Interviewer: What chemical problem does this site pose?

Designer: On this ASCH domain-containing protein from Paenibacillus, greasy side chains lie among charged groups and exposed backbone. A nanobody has to cover the former while finding partners for the latter. Every structure and outcome here is computed, with no experiment behind it.

Interviewer: The target sequence is: MKIGDKVYLKAVGNMARGRKELLIKESEITKIGRKYFEVGGGSKPIKFFIENLKQENGGYAANWELYNSKQEIFDEEEFKQLLRDIRSKFNTYGVVNLTLEQLKRISEIINE

The starting nanobody is: EVQLVESGGGLVQAGGSLRLSCVASGITLGINAAAWYRQPPGNERDWVATIIHDSTFYADSVKGRFTVSRDNAKNTLYLQMNSLEPEDTATYYCWDIRRNIWGQGTLVTVSS

Folding the sequences together gives this model.
Amino acid sequence: MKIGDKVYLKAVGNMARGRKELLIKESEITKIGRKYFEVGGGSKPIKFFIENLKQENGGYAANWELYNSKQEIFDEEEFKQLLRDIRSKFNTYGVVNLTLEQLKRISEIINE
Amino acid sequence: EVQLVESGGGLVQAGGSLRLSCVASGITLGINAAAWYRQPPGNERDWVATIIHDSTFYADSVKGRFTVSRDNAKNTLYLQMNSLEPEDTATYYCWDIRRNIWGQGTLVTVSS
Repeated sequence: MKIGDKVYLKAVGNMARGRKELLIKESEITKIGRKYFEVGGGSKPIKFFIENLKQENGGYAANWELYNSKQEIFDEEEFKQLLRDIRSKFNTYGVVNLTLEQLKRISEIINE
Repeated sequence: EVQLVESGGGLVQAGGSLRLSCVASGITLGINAAAWYRQPPGNERDWVATIIHDSTFYADSVKGRFTVSRDNAKNTLYLQMNSLEPEDTATYYCWDIRRNIWGQGTLVTVSS
């Protein structure tokens, strides 16, 4: 990561609450300090800690998560959805909602 | 579900080297943002290094001696520690920043 790099901010916390769709803002790295990345220009850049990537928000909960690409964000959302869907096949009151053929295919994939 | 397991710790003489590994197990998309922390005996957990894609950042106390790297094909993070000093004695933890998952730690003891 260097100054001028494009970055993407995913809305989280209060910024994301009540939204039906994923909110992503494109921005850029404007400063790399000792403790912080600064994102965006002007008088109020958004700061993120280098050590943990959390937004420094004056003690308040973060509004943004910092990403290097939109594809990272989309991949994480797809991963979460797929995992949730797969888990639901195994959590129906002790009943596995899968056919033997499906289980064989899952076993082959997992054991590669 | 996703677990991080550190390994490679042990007893080493001052001036020596160790390579720590952190293997992600379970179903995972890969580790794109991660950090190493350490906890010296009787002290708080201290930041050591952060890796974000191709960029690496280090605490002043380890800069030039430690190198963090990633092998995405193996879902493994590494910490190469050279020129070890007794003050480097600690339990070392890896952390997947995006998923907020910590490993259980690996003990490094540097004797004089």

Numbering runs sequentially along each chain, with no antibody scheme. Each round changes the nanobody reference, the best design so far.

First come N32→Y in CDR1 and S55→W in CDR2. N32 grazes target E72, while S55 lies against target M1 and hydrogen-bonds to its backbone. Do they make a better binder?

Designer: Yes, in the prediction, and this becomes the reference. Y32 packs against target Y67, S69 and E72 and hydrogen-bonds to N68 and the nearby backbone. W55 covers target M1, D5, V7, I29 and N68. Both rings probably add buried surface, so they share the credit.

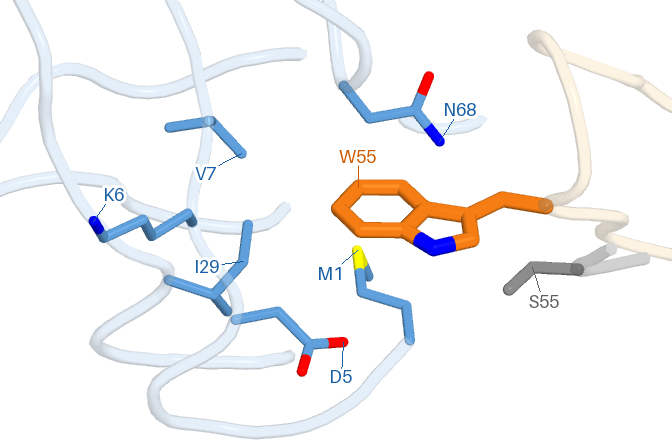
S55→W near target M1, V7 and I29, with the old side chain gray, the new one orange and target residues blue. Throughout, dashed lines are the polar contacts of just the one model drawn; the description keeps to bonds found in a majority of the models.

Interviewer: In CDR2, D54 hydrogen-bonds to target N68, and F57 rests on target M1 and I50. Could D54→N with F57→Y boost predicted binding?

Designer: No, predicted binding falls sharply, and no reliable pose emerges. The lost charge or a hydroxyl beside greasy partners could be responsible.

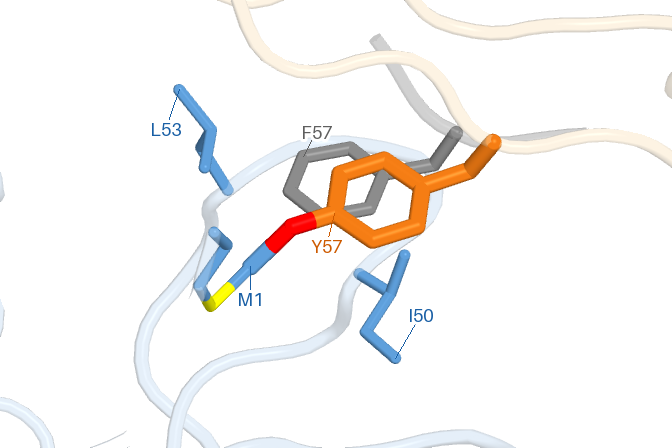
F57→Y beside target M1, I50 and L53.

Interviewer: Y32→A and A35→I, both in CDR1: good idea or bad? Y32 holds the target's Y67 to E72 stretch, and A35 brushes target E51.

Designer: A very bad idea, by the prediction, with no convincing complex. Alanine gives up the ring's contacts, and isoleucine may crowd its neighbors.

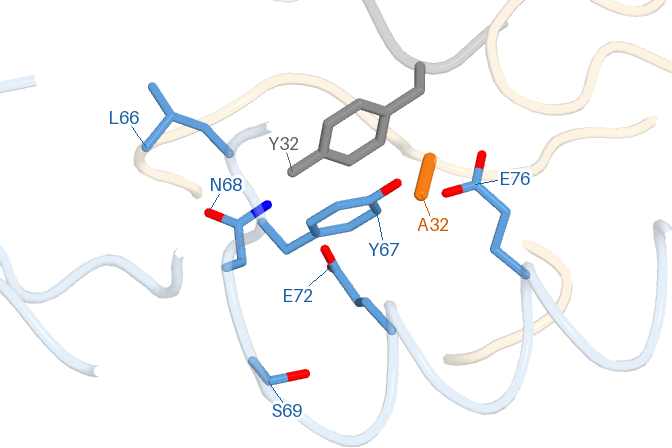
Y32→A near target Y67, N68, S69 and E72.

Interviewer: Give the expected outcome of Y32→H, T50→S, H53→F and F57→Y. In CDR2, T50 touches target L53 and E51, bonding to the latter's backbone, and H53 skims target N68 and S69.

Designer: Likely severely impaired relative to the reference. With four changes and no dependable pose, the cause stays open.

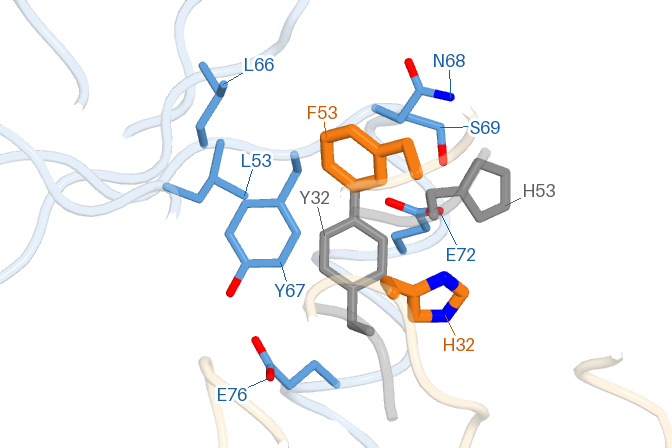
Y32→H and H53→F near target Y67, N68 and E72.

Interviewer: Do D54→N and F57→L improve things, at those contacts with target N68, M1 and I50?

Designer: No, the modelled binder is far worse. Yet N54 and L57 keep the same partners, so the contacts don't explain it.

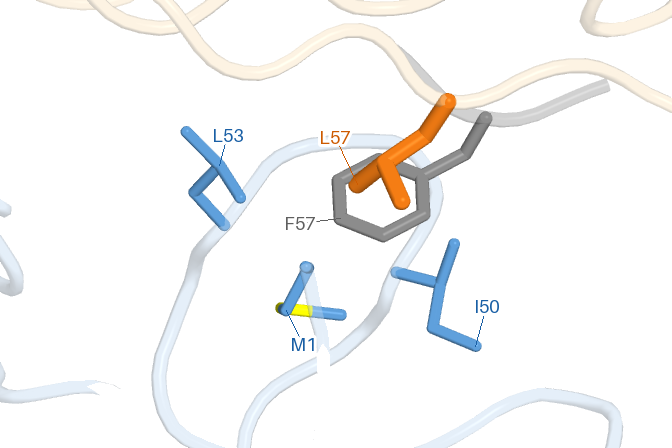
F57→L beside target M1 and I50.

Interviewer: Could L29→F, T50→K, I52→T and R98→N strengthen modelled binding? CDR1's L29 meets target D75, E76 and F79. CDR2's I52 meets target L53, L66 and N68, and CDR3's R98 meets target E65 and the L66 backbone.

Designer: No, they are predicted to reduce it greatly, leaving no trustworthy pose. Four contact positions change size or polarity at once, so none can be singled out.

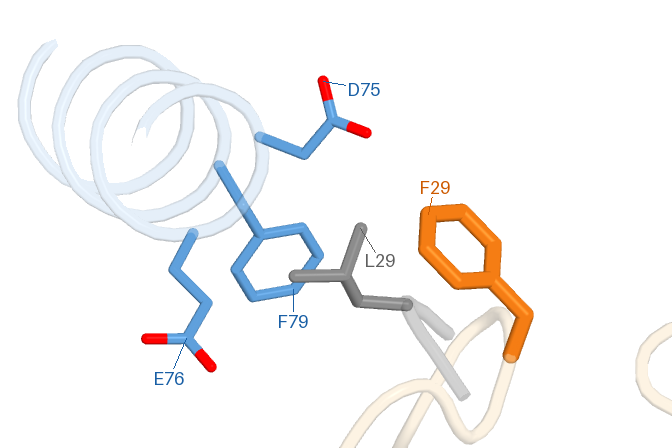
L29→F, overlaid on the reference pose, near target D75, E76 and F79.

Interviewer: How about T28→Y, T50→S, W55→M and F57→Y? CDR1's T28 only grazes target F79, while W55 covers the patch around target V7.

Designer: Bad idea: predicted affinity drops steeply, without a settled pose. Losing the broad indole is one plausible cause among several.

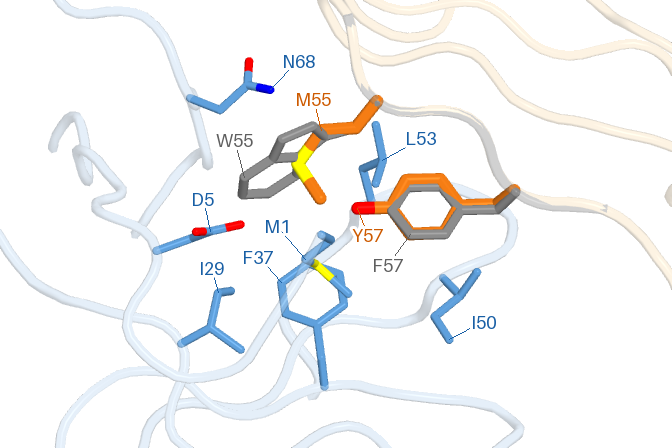
W55→M and F57→Y, overlaid on the reference pose, near target M1, I29 and I50.

Interviewer: What is expected of I52→F, W55→L, I97→A and R99→L? In CDR3, I97 leans on target N52 and L53, and R99 has no lasting partner.

Designer: Likely far below the reference, with no credible placement. Shrinking both W55 and I97 may strip away too much packing, which leaves F52 itself unjudged.

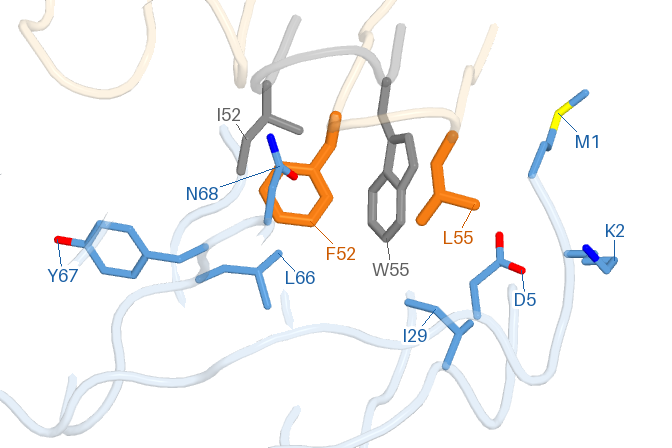
W55→L and I52→F near target M1, I29, L66 and Y67.

Interviewer: Do Y32→D and I52→G make a better binder? The old residues together cover target L53 and L66 through S69.

Designer: No, a much worse one is predicted. D32 and G52 hardly reach the target. The binder's H53 gains contacts with target N68 and E72, apparently too little to replace the lost packing.

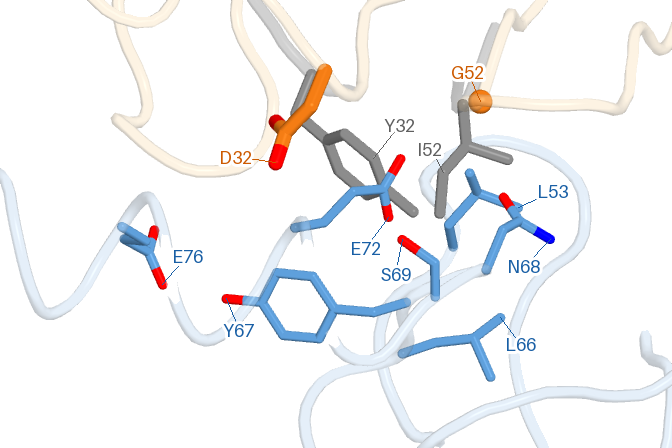
Y32→D and I52→G near target L53, L66 and Y67.

Interviewer: Could Y32→Q with A33→V raise computed affinity? Y32 still lies on target Y67, and neighboring A33 just reaches target L53.

Designer: No, it is expected to fall a long way. The pose shifts, with Q32 on target L53 and V33 lacking a steady contact. The pair apparently cannot support the earlier arrangement.

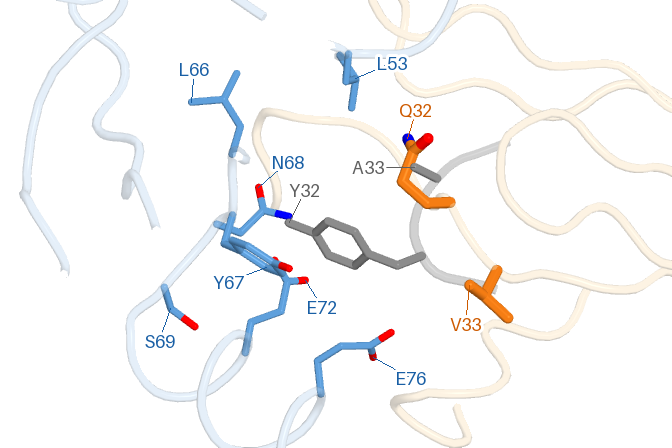
Y32→Q and A33→V near target L53, Y67 and N68.

Interviewer: I52→L and I97→V, where both isoleucines touch target L53: good or bad?

Designer: Neither, really. Predicted binding holds steady, and the reference stays. L52 adds packing on target N68, while V97 leaves L53 and only brushes N52. Gain and loss may cancel.

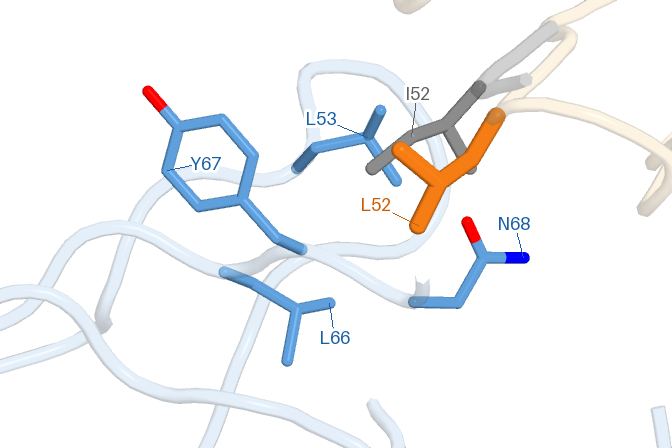
I52→L beside target L53, L66 and N68.

Interviewer: Give the expectation for A33→Q and I52→M. A33 scarcely meets target L53, and I52 sits on L53 and L66.

Designer: Likely improved, and both changes carry forward. Q33 packs on target L53 and hydrogen-bonds to the L66 backbone. M52 spans target L53, L66, Y67 and N68. The longer side chains probably fill this area better, with the amide satisfying exposed backbone.

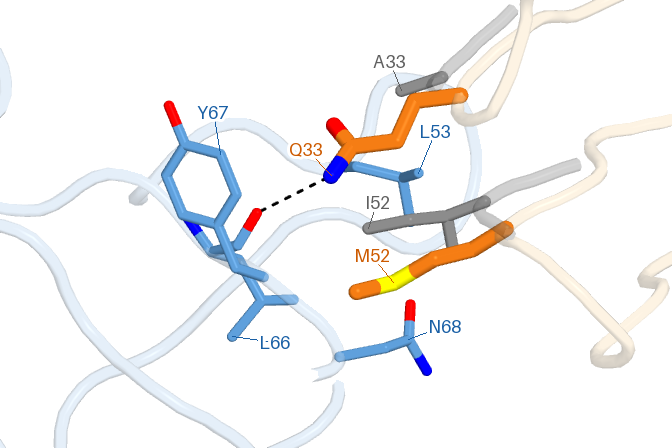
I52→M and A33→Q near target L53, L66, Y67 and N68.

Interviewer: Do M52→F and I97→R improve on that? M52 has those four partners, and I97 contacts target N52, L53 and the K54 backbone.

Designer: No, the prediction is about level, so neither is kept. F52 retains all four partners. R97 forms a salt bridge with target E65, but leaves L53, and the binder's R98 loses its packing on E65. That looks like an even trade.

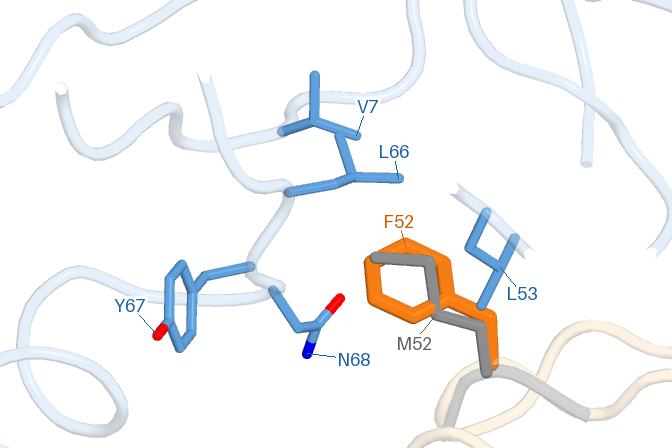
M52→F beside target L53, L66, Y67 and N68.

Interviewer: Could I97→R boost predicted binding alongside W55→S? W55 currently covers target M1, D5 and V7.

Designer: No, the pair is predicted to weaken binding. S55 reaches only target M1, and R97 touches N52 and K54 without the salt bridge. Since R97 is tolerated in the previous round, I suspect the missing indole.

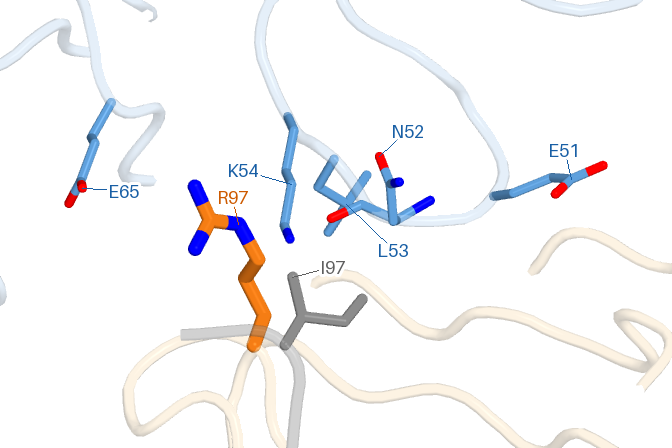
I97→R near target N52, K54 and E65.

Interviewer: T28→A, A35→G, M52→L and I97→G: good idea or bad? The first two old residues make glancing contacts, and the others both pack on target L53.

Designer: Bad idea, with a large predicted drop. G97 only skims target K54, and L52 misses Y67. The binder also loses Q33's bond to target L66 and R98's salt bridge to E65. Two new glycines may loosen the loops.

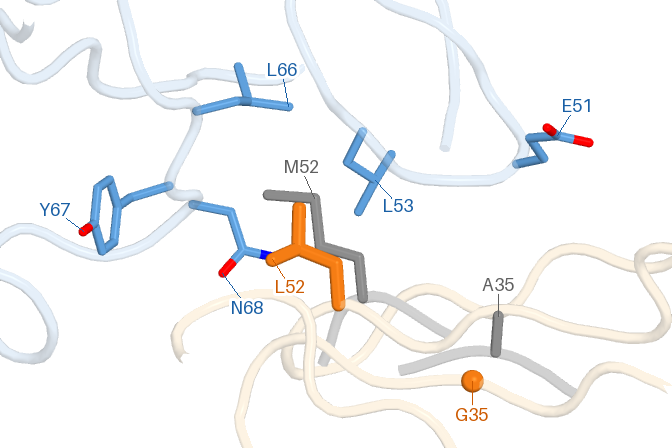
M52→L and A35→G near target E51, L53 and L66.

Interviewer: What is expected of T28→Q, Q33→F, A35→R and W55→L? Q33 bonds to the target's L66 backbone, and W55 still covers V7.

Designer: Likely greatly impaired, with no pose to rely on. Phenylalanine cannot make that side-chain bond, and arginine may be too bulky, though neither is isolated.

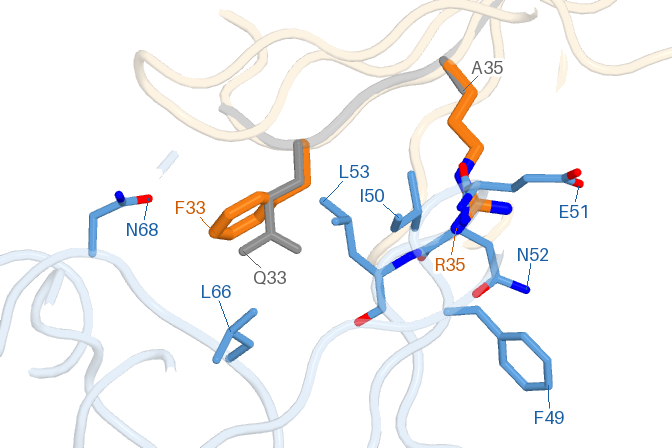
Q33→F and A35→R, overlaid on the reference pose, near target E51, L53 and L66.

Interviewer: Do Y32→N, M52→F, W95→Y and I97→R make a better binder? In this reference Y32 merely grazes target E72. CDR3's W95 packs on target N52, and M52 and I97 flank L53.

Designer: Yes, the prediction improves, giving a new reference. F52 keeps its predecessor's partners, and R97 packs on target L53 and K54 while pairing with E65. N32 and Y95 touch only lightly, but the binder's Q33 and Y37 gain hydrogen bonds to target E72 and E51. F52 with R97 was level before, so the smaller residues at 32 and 95 may let the interface settle. The tyrosine at 32 appears dispensable in this setting.

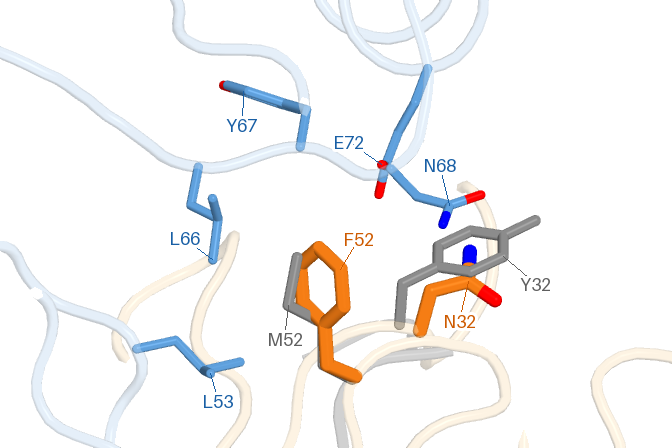
M52→F and Y32→N near target L53, Y67 and E72.

Interviewer: Could L29→V and T50→S boost modelled binding? L29 rests on target E76 and F79. T50 packs on target E51 and L53 and bonds to the I50 and E51 backbone.

Designer: No, they are expected to weaken it greatly. V29 only brushes target D75. S50 keeps the backbone bonds but loses the packing, and the binder's Y37 lets go of target E51. Each side chain loses just one carbon, which suggests a close fit matters.

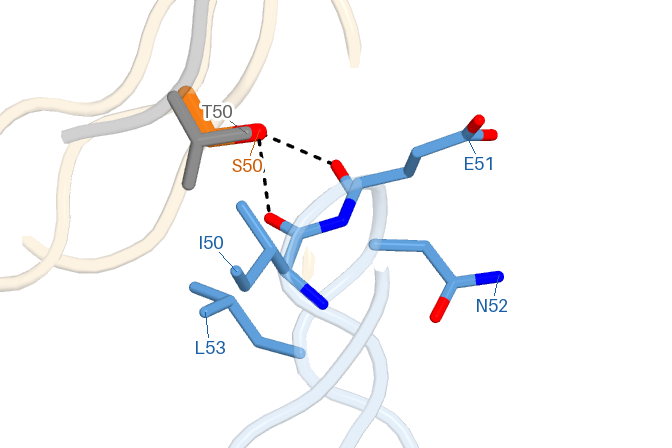
T50→S beside target I50, E51 and L53.

Interviewer: Which design comes out best?

Designer: The one from round seventeen, predicted to be far better than the start. It carries A33→Q, I52→F, S55→W, W95→Y and I97→R: EVQLVESGGGLVQAGGSLRLSCVASGITLGINQAAWYRQPPGNERDWVATIFHDWTFYADSVKGRFTVSRDNAKNTLYLQMNSLEPEDTATYYCYDRRRNIWGQGTLVTVSS

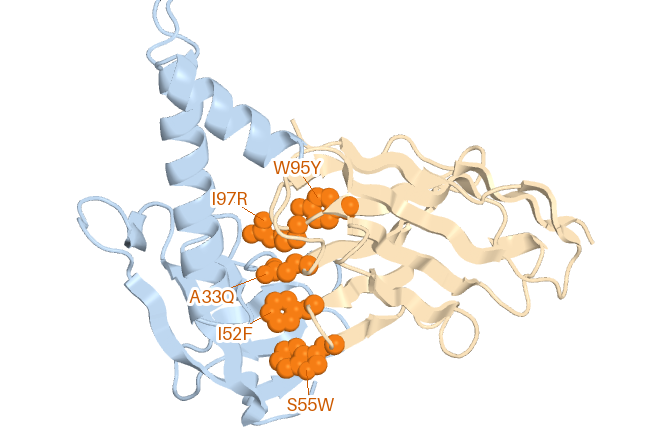
The final complex, with the target pale blue, the binder pale orange and side chains that differ from the start as orange spheres.

Interviewer: What does this target want from a binder?

Designer: The predictions favor broad hydrophobic cover from CDR2: tryptophan at 55 over target M1, V7 and I29, phenylalanine or methionine at 52 over target L53, L66 and Y67, and phenylalanine at 57 against target M1 and I50. In CDR1, leucine at 29 suits target F79.

Around that, they favor polar groups with definite partners. The binder's Q33 and T50 bond to target backbone while packing on L53. Its R97 and R98 pair with target E65, and framework Y37 and D60 meet target E51 and R34.

They disfavor trimming 29, 50 or 55, putting glycine at 52 or 97, and replacing A35, D54 or F57. Those changes always come with others, so each warning is an inference.